# Editing a nanobody against a bacterial PilZ domain-containing protein

A surface made of exposed strand edges and a partly greasy, partly charged helix poses a mixed chemical problem. A binder must satisfy backbone hydrogen bonds, cover hydrophobic side chains and accommodate charges all at once. This was the task for a nanobody directed at a bacterial PilZ domain-containing protein.

Target sequence: MGEMTQSLEISGVLVNENADSIPCKLVHVSEKGYLEIYTLDPVALGSRFQLVIQTPKIRTGLKVTSVRELGDSYHVEALPEESAMSIKAKIVEQKVRGFLK

Starting nanobody: QVQLQESGGGSVQPGGSLTLSCAASGYTFDLYAEGWFRQAPGKENEGVAAIAMVSGRTTYADSVKGRFTISRDNAKDTVYLRMNSLKPEDTAIYYCASISLGAGGLKLRGYWGQGTQVTVSS

This is the structural model for those sequences.
Amino acid sequence: MGEMTQSLEISGVLVNENADSIPCKLVHVSEKGYLEIYTLDPVALGSRFQLVIQTPKIRTGLKVTSVRELGDSYHVEALPEESAMSIKAKIVEQKVRGFLK
Amino acid sequence: QVQLQESGGGSVQPGGSLTLSCAASGYTFDLYAEGWFRQAPGKENEGVAAIAMVSGRTTYADSVKGRFTISRDNAKDTVYLRMNSLKPEDTAIYYCASISLGAGGLKLRGYWGQGTQVTVSS
Repeated sequence: MGEMTQSLEISGVLVNENADSIPCKLVHVSEKGYLEIYTLDPVALGSRFQLVIQTPKIRTGLKVTSVRELGDSYHVEALPEESAMSIKAKIVEQKVRGFLK
Repeated sequence: QVQLQESGGGSVQPGGSLTLSCAASGYTFDLYAEGWFRQAPGKENEGVAAIAMVSGRTTYADSVKGRFTISRDNAKDTVYLRMNSLKPEDTAIYYCASISLGAGGLKLRGYWGQGTQVTVSS
């Protein structure tokens, strides 16, 4: 029996109400439904964005609940409107589709 | 511990049919997809078919579309691959695989069994 593990970083953007965008990477979706996101640009605690990921296609509102500076990057926790299960399922389905080409 | 057991392989003439089964047990985490991949001698692994656990959506490699059907019996934790119109190029070891995401982030975890041989020849 075999097994493998592969860490994923999913590229996206955080878009505010003025259509300004901040590049980001989604790195974790917790069981409680929080997202962990890295950015190179500052993000304010309590701010609201639309998270837009093209592959897989995800567009969801989120509210920033924690920000921690890590030298030249930021670790952001946010609560999305879309459920953790739905987000995780879309990510896996996209990766599975890639394996089947 | 996760355990996957493939069965149903064998030898068949071109145009024949086989159904593969995969019994799964021992999951302690969320399973998001199950499927089949195959490896022929001297070739890279090729994904064949998958079923998404949340949506129920099935996906097939272009080389098998219209000939193969994946299905799952949730009560038995068993996934099936019905293979029709078999061709010599379908000859391979077929592996049942499961795919999950680990609790420590966006980590894909894949598991597969020992495989079952399918041989298609005259």

Residues are numbered sequentially along each chain, without an antibody numbering scheme. All structures were predicted and all outcomes came from comparing modelled interfaces, so nothing was measured.

In the starting model, the binder's CDR3 ran alongside the target's N-terminal strand, while CDR1 and CDR2 met the C-terminal helix. Each design was built on the best design so far, initially this starting sequence.

## 1. S55G/Y111R

The binder's Ser55, in CDR2, hydrogen-bonded to the target's Glu93, and Tyr111, in CDR3, lay against the target's Glu3. Predicted binding after S55G/Y111R was far worse than that of the starting design.

Arg111 formed a salt bridge with Glu3, but Gly55 lost the hydrogen bond, and the binder's Ala52 and Val54 lost their helix contacts. Loosening of CDR2 may have outweighed the new charge pair.

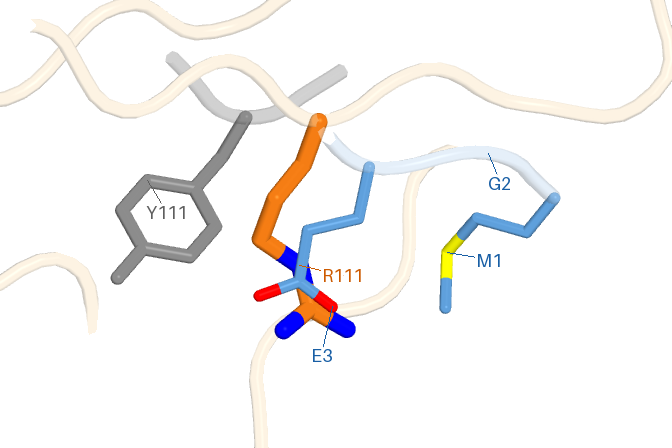
Y111R beside the target's Met1, Gly2 and Glu3, with the old side chain gray, the new one orange and target residues blue. Only one of the repeated predictions is pictured each time, with dashes for its possible hydrogen bonds; a bond that most other predictions lack is treated as absent in the text.

## 2. T59S/G110F

Thr59 in CDR2 touched the target's Leu100, and Gly110 in CDR3 made a backbone hydrogen bond with the target's Met4. The T59S/G110F variant was predicted to bind about equally well and was not kept.

Phe110 preserved the bond and added contact with the target's Met4 and Phe99, while Ser59 only grazed Leu100. A gain and a loss may have cancelled.

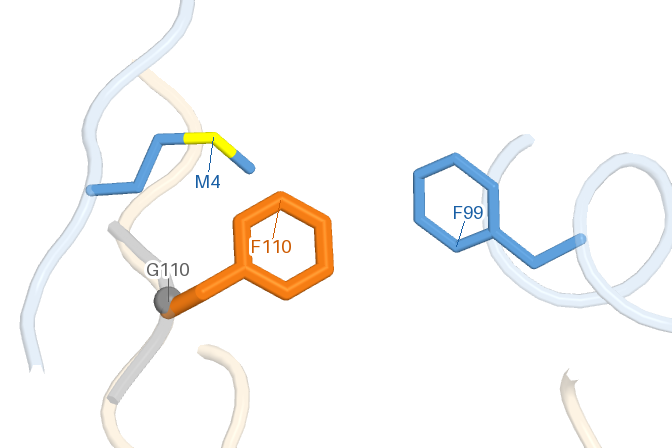
G110F with the target's Met4 and Phe99.

## 3. A103E/G110I

Ala103 in CDR3 had no lasting target contact, and Gly110 offered the target's Met4 only its backbone. Given A103E/G110I, the variant was expected to surpass the starting design, and it became the best design so far.

Ile110 kept the backbone bond and nestled against the target's Met4 and Phe99, whereas Glu103 merely brushed the target's Glu31. The binder's Arg109 also gained a salt bridge with the target's Glu3. Covering the hydrophobic patch seemed the likelier benefit, although neither edit was tested alone.

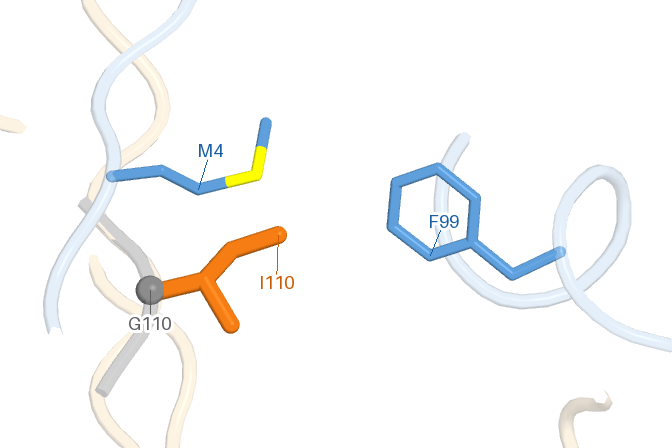
G110I with the target's Met4 and Phe99.

## 4. G105S/R109K

In CDR3, Gly105 hydrogen-bonded through its backbone to the target's His28, while Arg109 paired with the target's Glu3 and touched Thr5. Versus the best design so far, G105S/R109K bound about equally well in the prediction and was set aside.

Both new side chains made only glancing contact. The hydrogen bond and salt bridge were gone, suggesting that neither was essential.

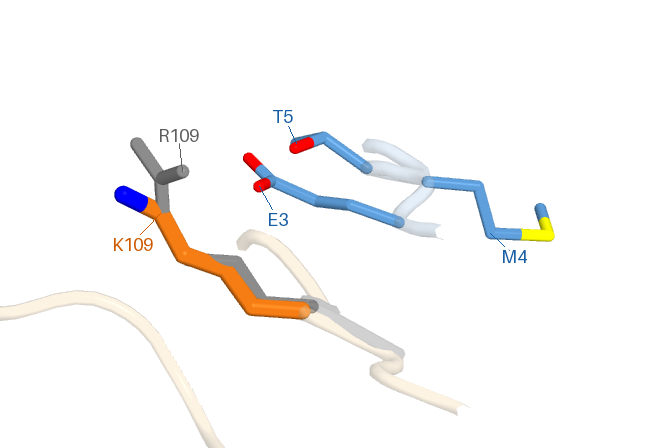
R109K near the target's Glu3, Met4 and Thr5.

## 5. A33L/I99M

Ala33 in CDR1 lightly touched the target's Val92 and Val96, and the binder's Ile99, in CDR3, rested on Val92. The computed consequence of A33L/I99M was greatly weakened binding.

The variant could not be placed reliably, so no new contacts could be read. Longer side chains might have crowded the helix, but that remained a guess.

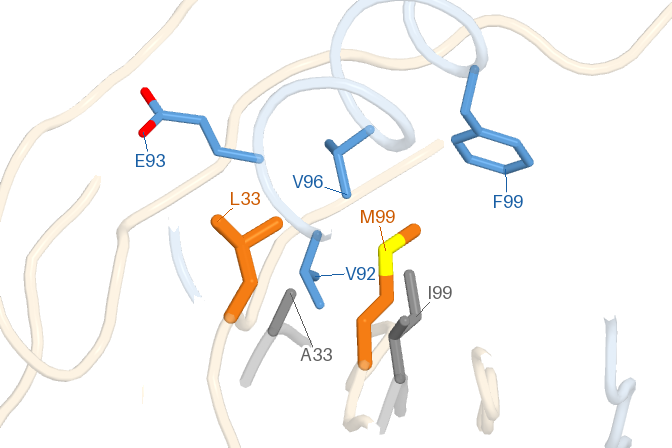
A33L/I99M with the target's Val92, Glu93, Val96 and Phe99.

## 6. L108G/R109K

The binder's Leu108 paired its backbone with the target's Gln6 and contacted Gln6, Leu8 and Phe99, while Arg109 met the target's Glu3 and Thr5. L108G/R109K, compared with the best design so far, was predicted to reduce affinity sharply.

Again, no trustworthy pose emerged. Since R109K had been tolerated in design 4, suspicion fell on Gly108, which removed a hydrophobic side chain and probably made the strand more flexible.

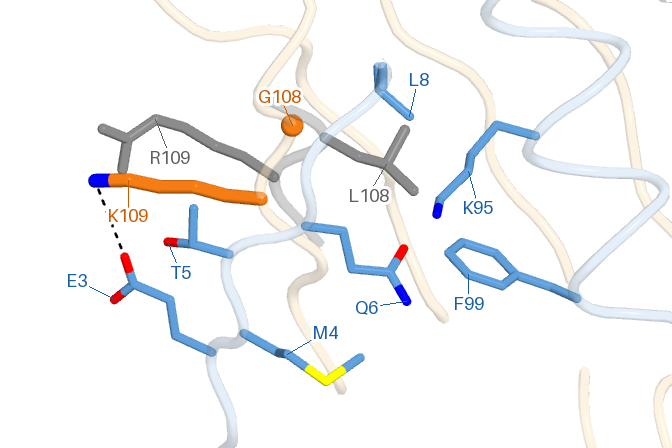
L108G/R109K with the target's Glu3 to Gln6, Leu8, Lys95 and Phe99.

## 7. D30W/Y111K

Asp30 in CDR1 sat near the like-charged Glu31 of the target, and Tyr111 lay against the target's Glu3. Modelled binding after D30W/Y111K was on par with that of the best design so far, which stayed in place.

Trp30 reached the target's Met85 and Lys111 still touched Glu3, but small contacts were lost elsewhere. Position 111 apparently tolerated a positive charge, adding to the suspicion on S55G in design 1.

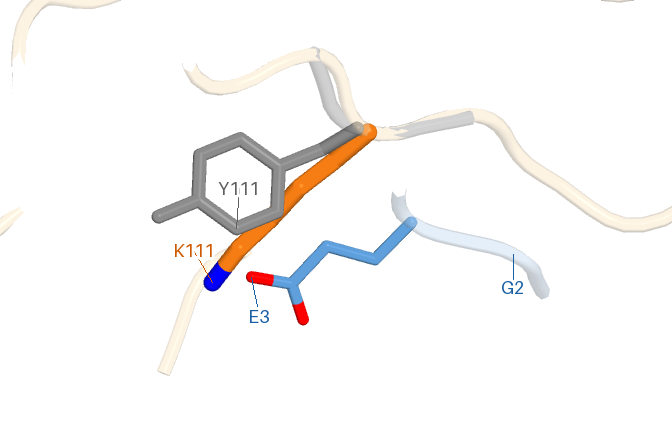
Y111K beside the target's Gly2 and Glu3.

## 8. G105M/L108F

The binder's Gly105 bonded to the target's His28, and Leu108 contacted the target's Gln6, Leu8 and Phe99. The G105M/L108F variant probably bound far worse, according to the model.

Met105 only skimmed the target. Phe108 kept the backbone bond to Gln6 and the Leu8 contact, but met the target's Ile91, Val92 and Lys95 instead of Phe99. The ring may have fitted poorly between strand and helix, though Met105 could have contributed.

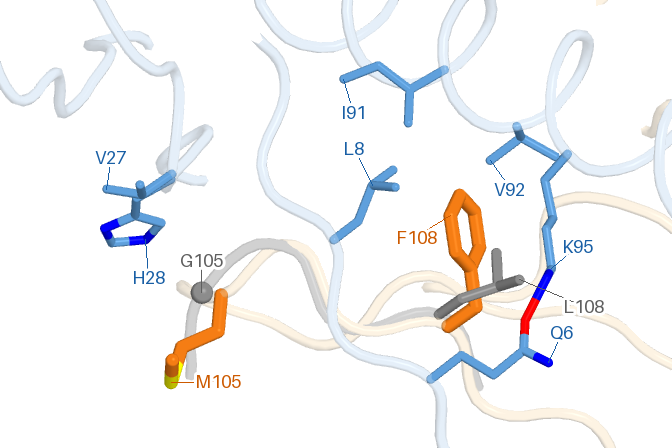
G105M/L108F with the target's Gln6, Leu8, Val27, His28, Ile91, Val92 and Lys95.

## 9. A33L/I110F

The binder's Ala33 grazed the target's Val92 and Val96, while Ile110 covered the target's Met4 and Phe99. Given A33L/I110F, the variant was expected to fall far short of the best design so far.

Leu33 pressed against the target's Glu93 and Val96. Phe110 kept its hydrophobic partners, but its backbone bond moved from Met4 to the target's Gly2. Phe110 had been tolerated in design 2, whereas both Leu33 variants fared badly, hinting that bulk at 33 disturbed the fit.

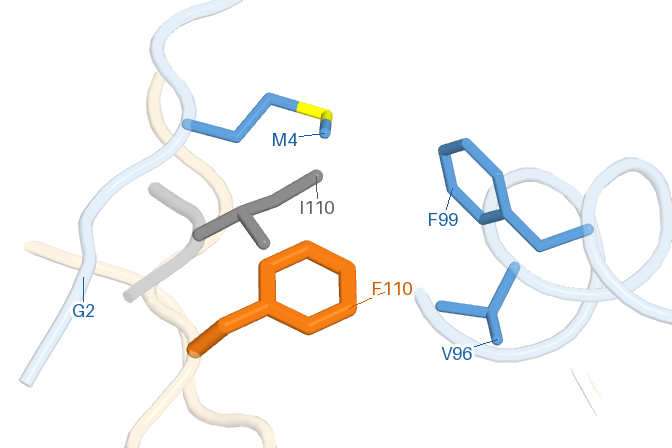
I110F with the target's Gly2, Met4, Val96 and Phe99.

## 10. Y32L/G105D

Tyr32 in CDR1 lay across the target's Lys88, Ala89 and Val92, and Gly105 bonded to the target's His28. Versus the best design so far, Y32L/G105D was predicted to bind about equally well and was not adopted.

Leu32 covered the same helix residues, so an aromatic ring seemed unnecessary there. Asp105 lost the hydrogen bond with little apparent cost, as Ser105 had.

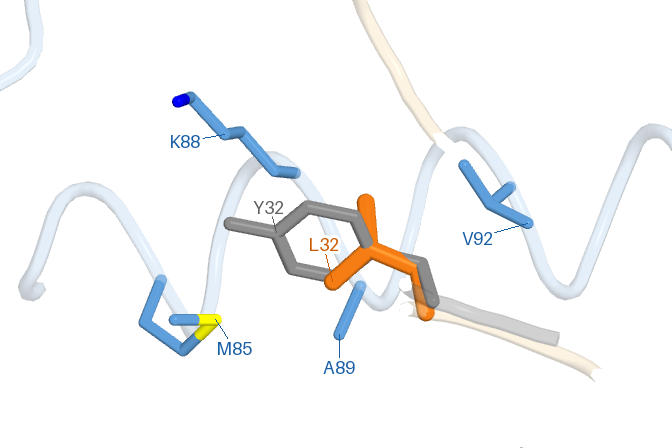
Y32L with the target's Met85, Lys88, Ala89 and Val92.

## 11. L31V/A52F

Leu31 in CDR1 had no persistent target contact, and Ala52 in CDR2 touched the target's Glu93. The predicted consequence of L31V/A52F was strengthened binding, and this became the best design so far.

Val31 stayed clear of the target, while Phe52 spread over the target's Glu93, Val96 and Arg97. The binder's Thr59 left the target's Leu100 and hydrogen-bonded to Arg97. The ring plausibly filled space against valine and the hydrocarbon stems of the charged residues, although an indirect effect of Val31 could not be excluded.

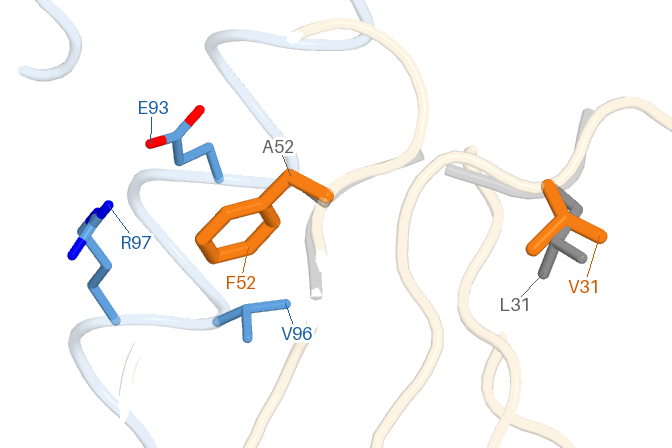
L31V/A52F with the target's Glu93, Val96 and Arg97.

## 12. G102S/K107I

In CDR3, Gly102 made no regular contact, and Lys107 rested on the target's Ser7. G102S/K107I, compared with the best design so far, was predicted to preserve affinity and was not carried forward.

Ser102 remained uninvolved, and Ile107 touched the target's Thr5 instead. Trading one small polar neighbor for another probably offered little hydrophobic benefit.

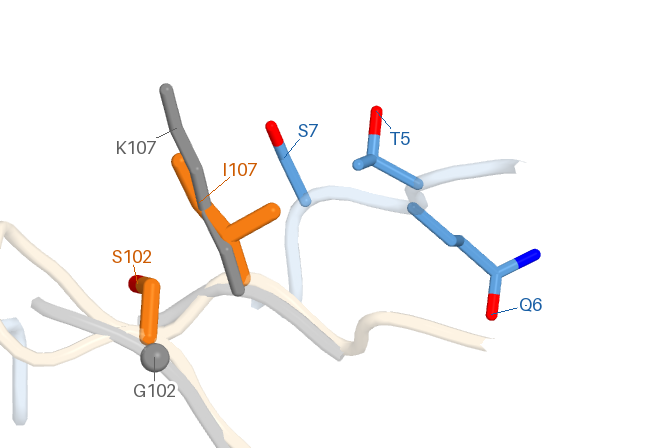
G102S/K107I with the target's Thr5, Gln6 and Ser7.

## 13. E34D/K107I

Glu34 in CDR1 had no stable target contact, and Lys107 again started on the target's Ser7. Computed binding after E34D/K107I was on par with that of the best design so far, which was retained.

Asp34 stayed off the interface and Ile107 again moved to the target's Thr5, supporting the view that the lysine's charge mattered little.

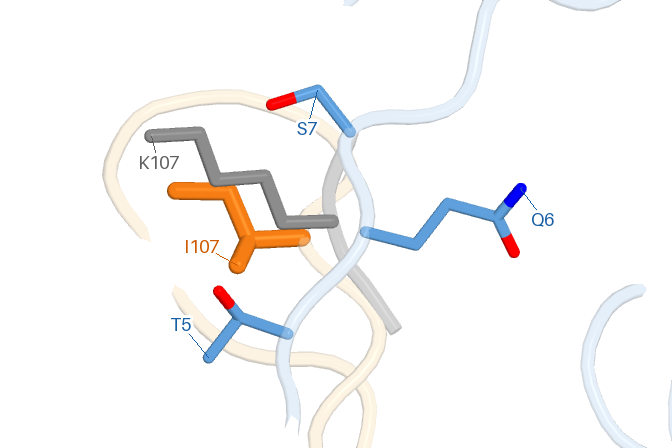
K107I with the target's Thr5, Gln6 and Ser7.

## 14. F52H/T59K

The binder's Phe52 covered the target's Glu93, Val96 and Arg97, and Thr59 hydrogen-bonded to Arg97. The F52H/T59K variant was predicted to bind worse.

His52 held no lasting contact. Lys59 formed a salt bridge with Glu93 but brought positive charge close to Arg97. Lost hydrophobic cover and repulsion could both have played a part.

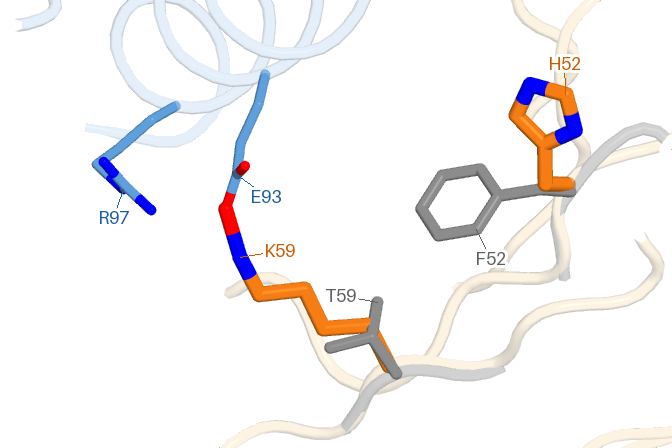
F52H/T59K with the target's Glu93 and Arg97, the old binder overlaid on the new pose.

## 15. S55R/L106T

The binder's Ser55 now only brushed the target's Glu93. Leu106, in CDR3, made backbone bonds with the target's Leu8 and Val27 and sat among Leu8, Ile10, Leu26, Val27 and Ile91. Given S55R/L106T, the variant was expected to fall far short of the best design so far.

Arg55 gained a salt bridge with Glu93. Thr106 still hydrogen-bonded to Leu8 and Val27, but its side chain lay against Val27 alone. Vacating the hydrophobic pocket was the likely cost.

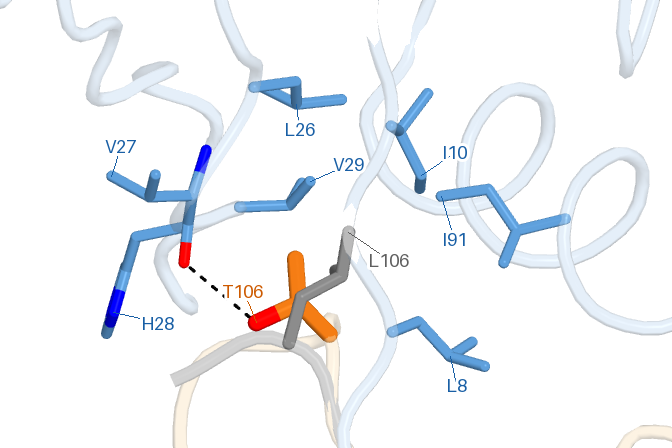
L106T with the target's Leu8, Ile10, Leu26 to Val29 and Ile91.

## 16. E103A/I110D

The binder's Glu103 grazed the target's His28, and Ile110 covered the target's Met4 and Phe99. Versus the best design so far, E103A/I110D bound worse in the prediction.

Ala103 remained marginal. Asp110 kept the backbone bond to Met4 but lost the side-chain contacts, as might be expected of a carboxylate facing a greasy patch. Position 103 had changed too, so the cause was not isolated.

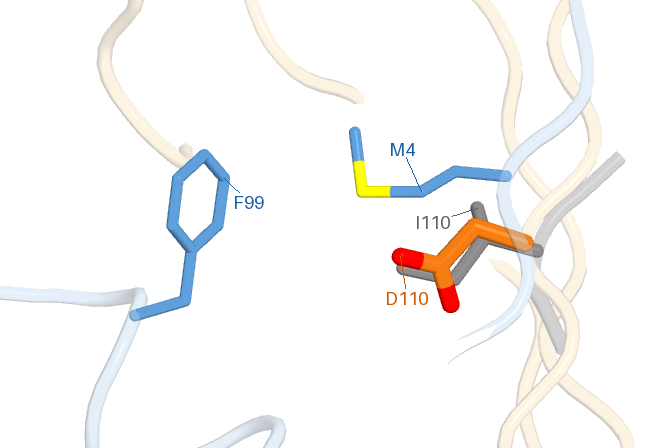
I110D with the target's Met4 and Phe99.

## 17. L106M/L108I

The binder's Leu106 filled the pocket around the target's Leu8, while Leu108 touched the target's Leu8, Lys95 and Phe99. The modelled consequence of L106M/L108I was weakened binding.

Met106 lost side-chain contact with Leu8 and the target's Ile91, along with its backbone bond to Val27. Ile108 met the target's Val92 and Lys95, leaving Leu8 and Phe99. Both residues were still hydrophobic, so shape appeared to matter as well.

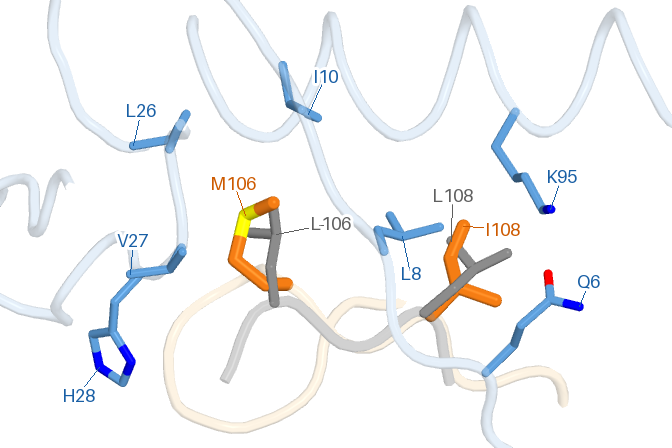
L106M/L108I with the target's Gln6, Leu8, Ile10, Leu26, Val27, His28 and Lys95.

## 18. F52I/R109G

The binder's Phe52 spanned the target's Glu93, Val96 and Arg97, and Arg109 leaned on the target's Thr5. F52I/R109G, compared with the best design so far, was predicted to reduce affinity.

Ile52 kept Glu93 and Val96 but missed Arg97, which the binder's Thr59 also released. Gly109 made only faint contact. The shorter reach at 52 was a plausible cause, though glycine may also have loosened the strand.

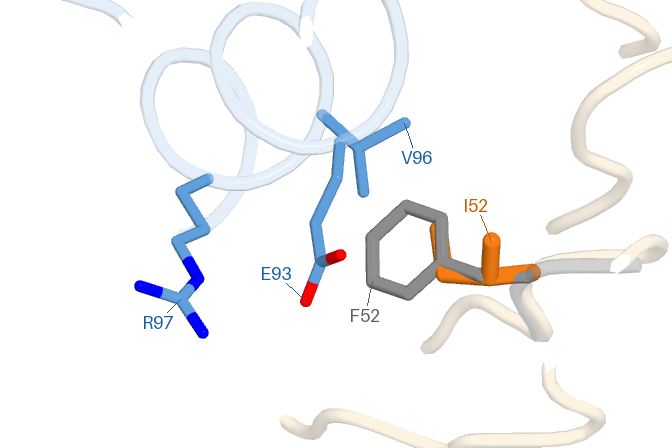
F52I with the target's Glu93, Val96 and Arg97.

## What the predictions favored

The overall best was design 11, carrying L31V/A52F/A103E/G110I, and its predicted binding was far better than that of the start.

Final nanobody: QVQLQESGGGSVQPGGSLTLSCAASGYTFDVYAEGWFRQAPGKENEGVAAIFMVSGRTTYADSVKGRFTISRDNAKDTVYLRMNSLKPEDTAIYYCASISLGEGGLKLRIYWGQGTQVTVSS

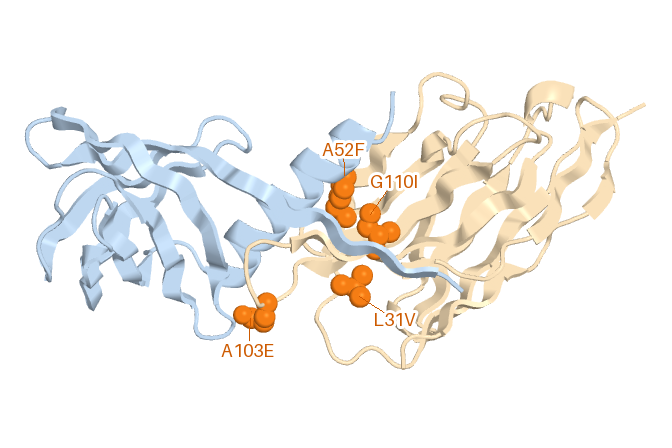
The final complex, with the target pale blue, the binder pale orange and the side chains that differ from the start as orange spheres.

The predictions favored a CDR3 whose backbone paired with the target's Gly2, Met4, Gln6 and Leu8 while its side chains covered hydrophobic surface. They preferred leucine at binder position 106, in the pocket between strands and helix, and at 108, against the target's Leu8 and Phe99. Position 110 appeared to suit a hydrophobic residue such as isoleucine, facing the target's Met4 and Phe99.

On the helix, they favored phenylalanine at binder position 52, reaching the target's Val96 and Arg97, with Thr59 bonding to Arg97 and Arg57 pairing with the target's Glu93. Tyrosine or leucine served at 32, and positions 105, 107, 109 and 111 accepted some substitutions.

Because the edits came in pairs, individual preferences remained inferences. The predictions argued against bulk at 33, replacing either CDR3 leucine at 106 or 108, polar residues at 52 or 110, and trading a close fit for a new salt bridge.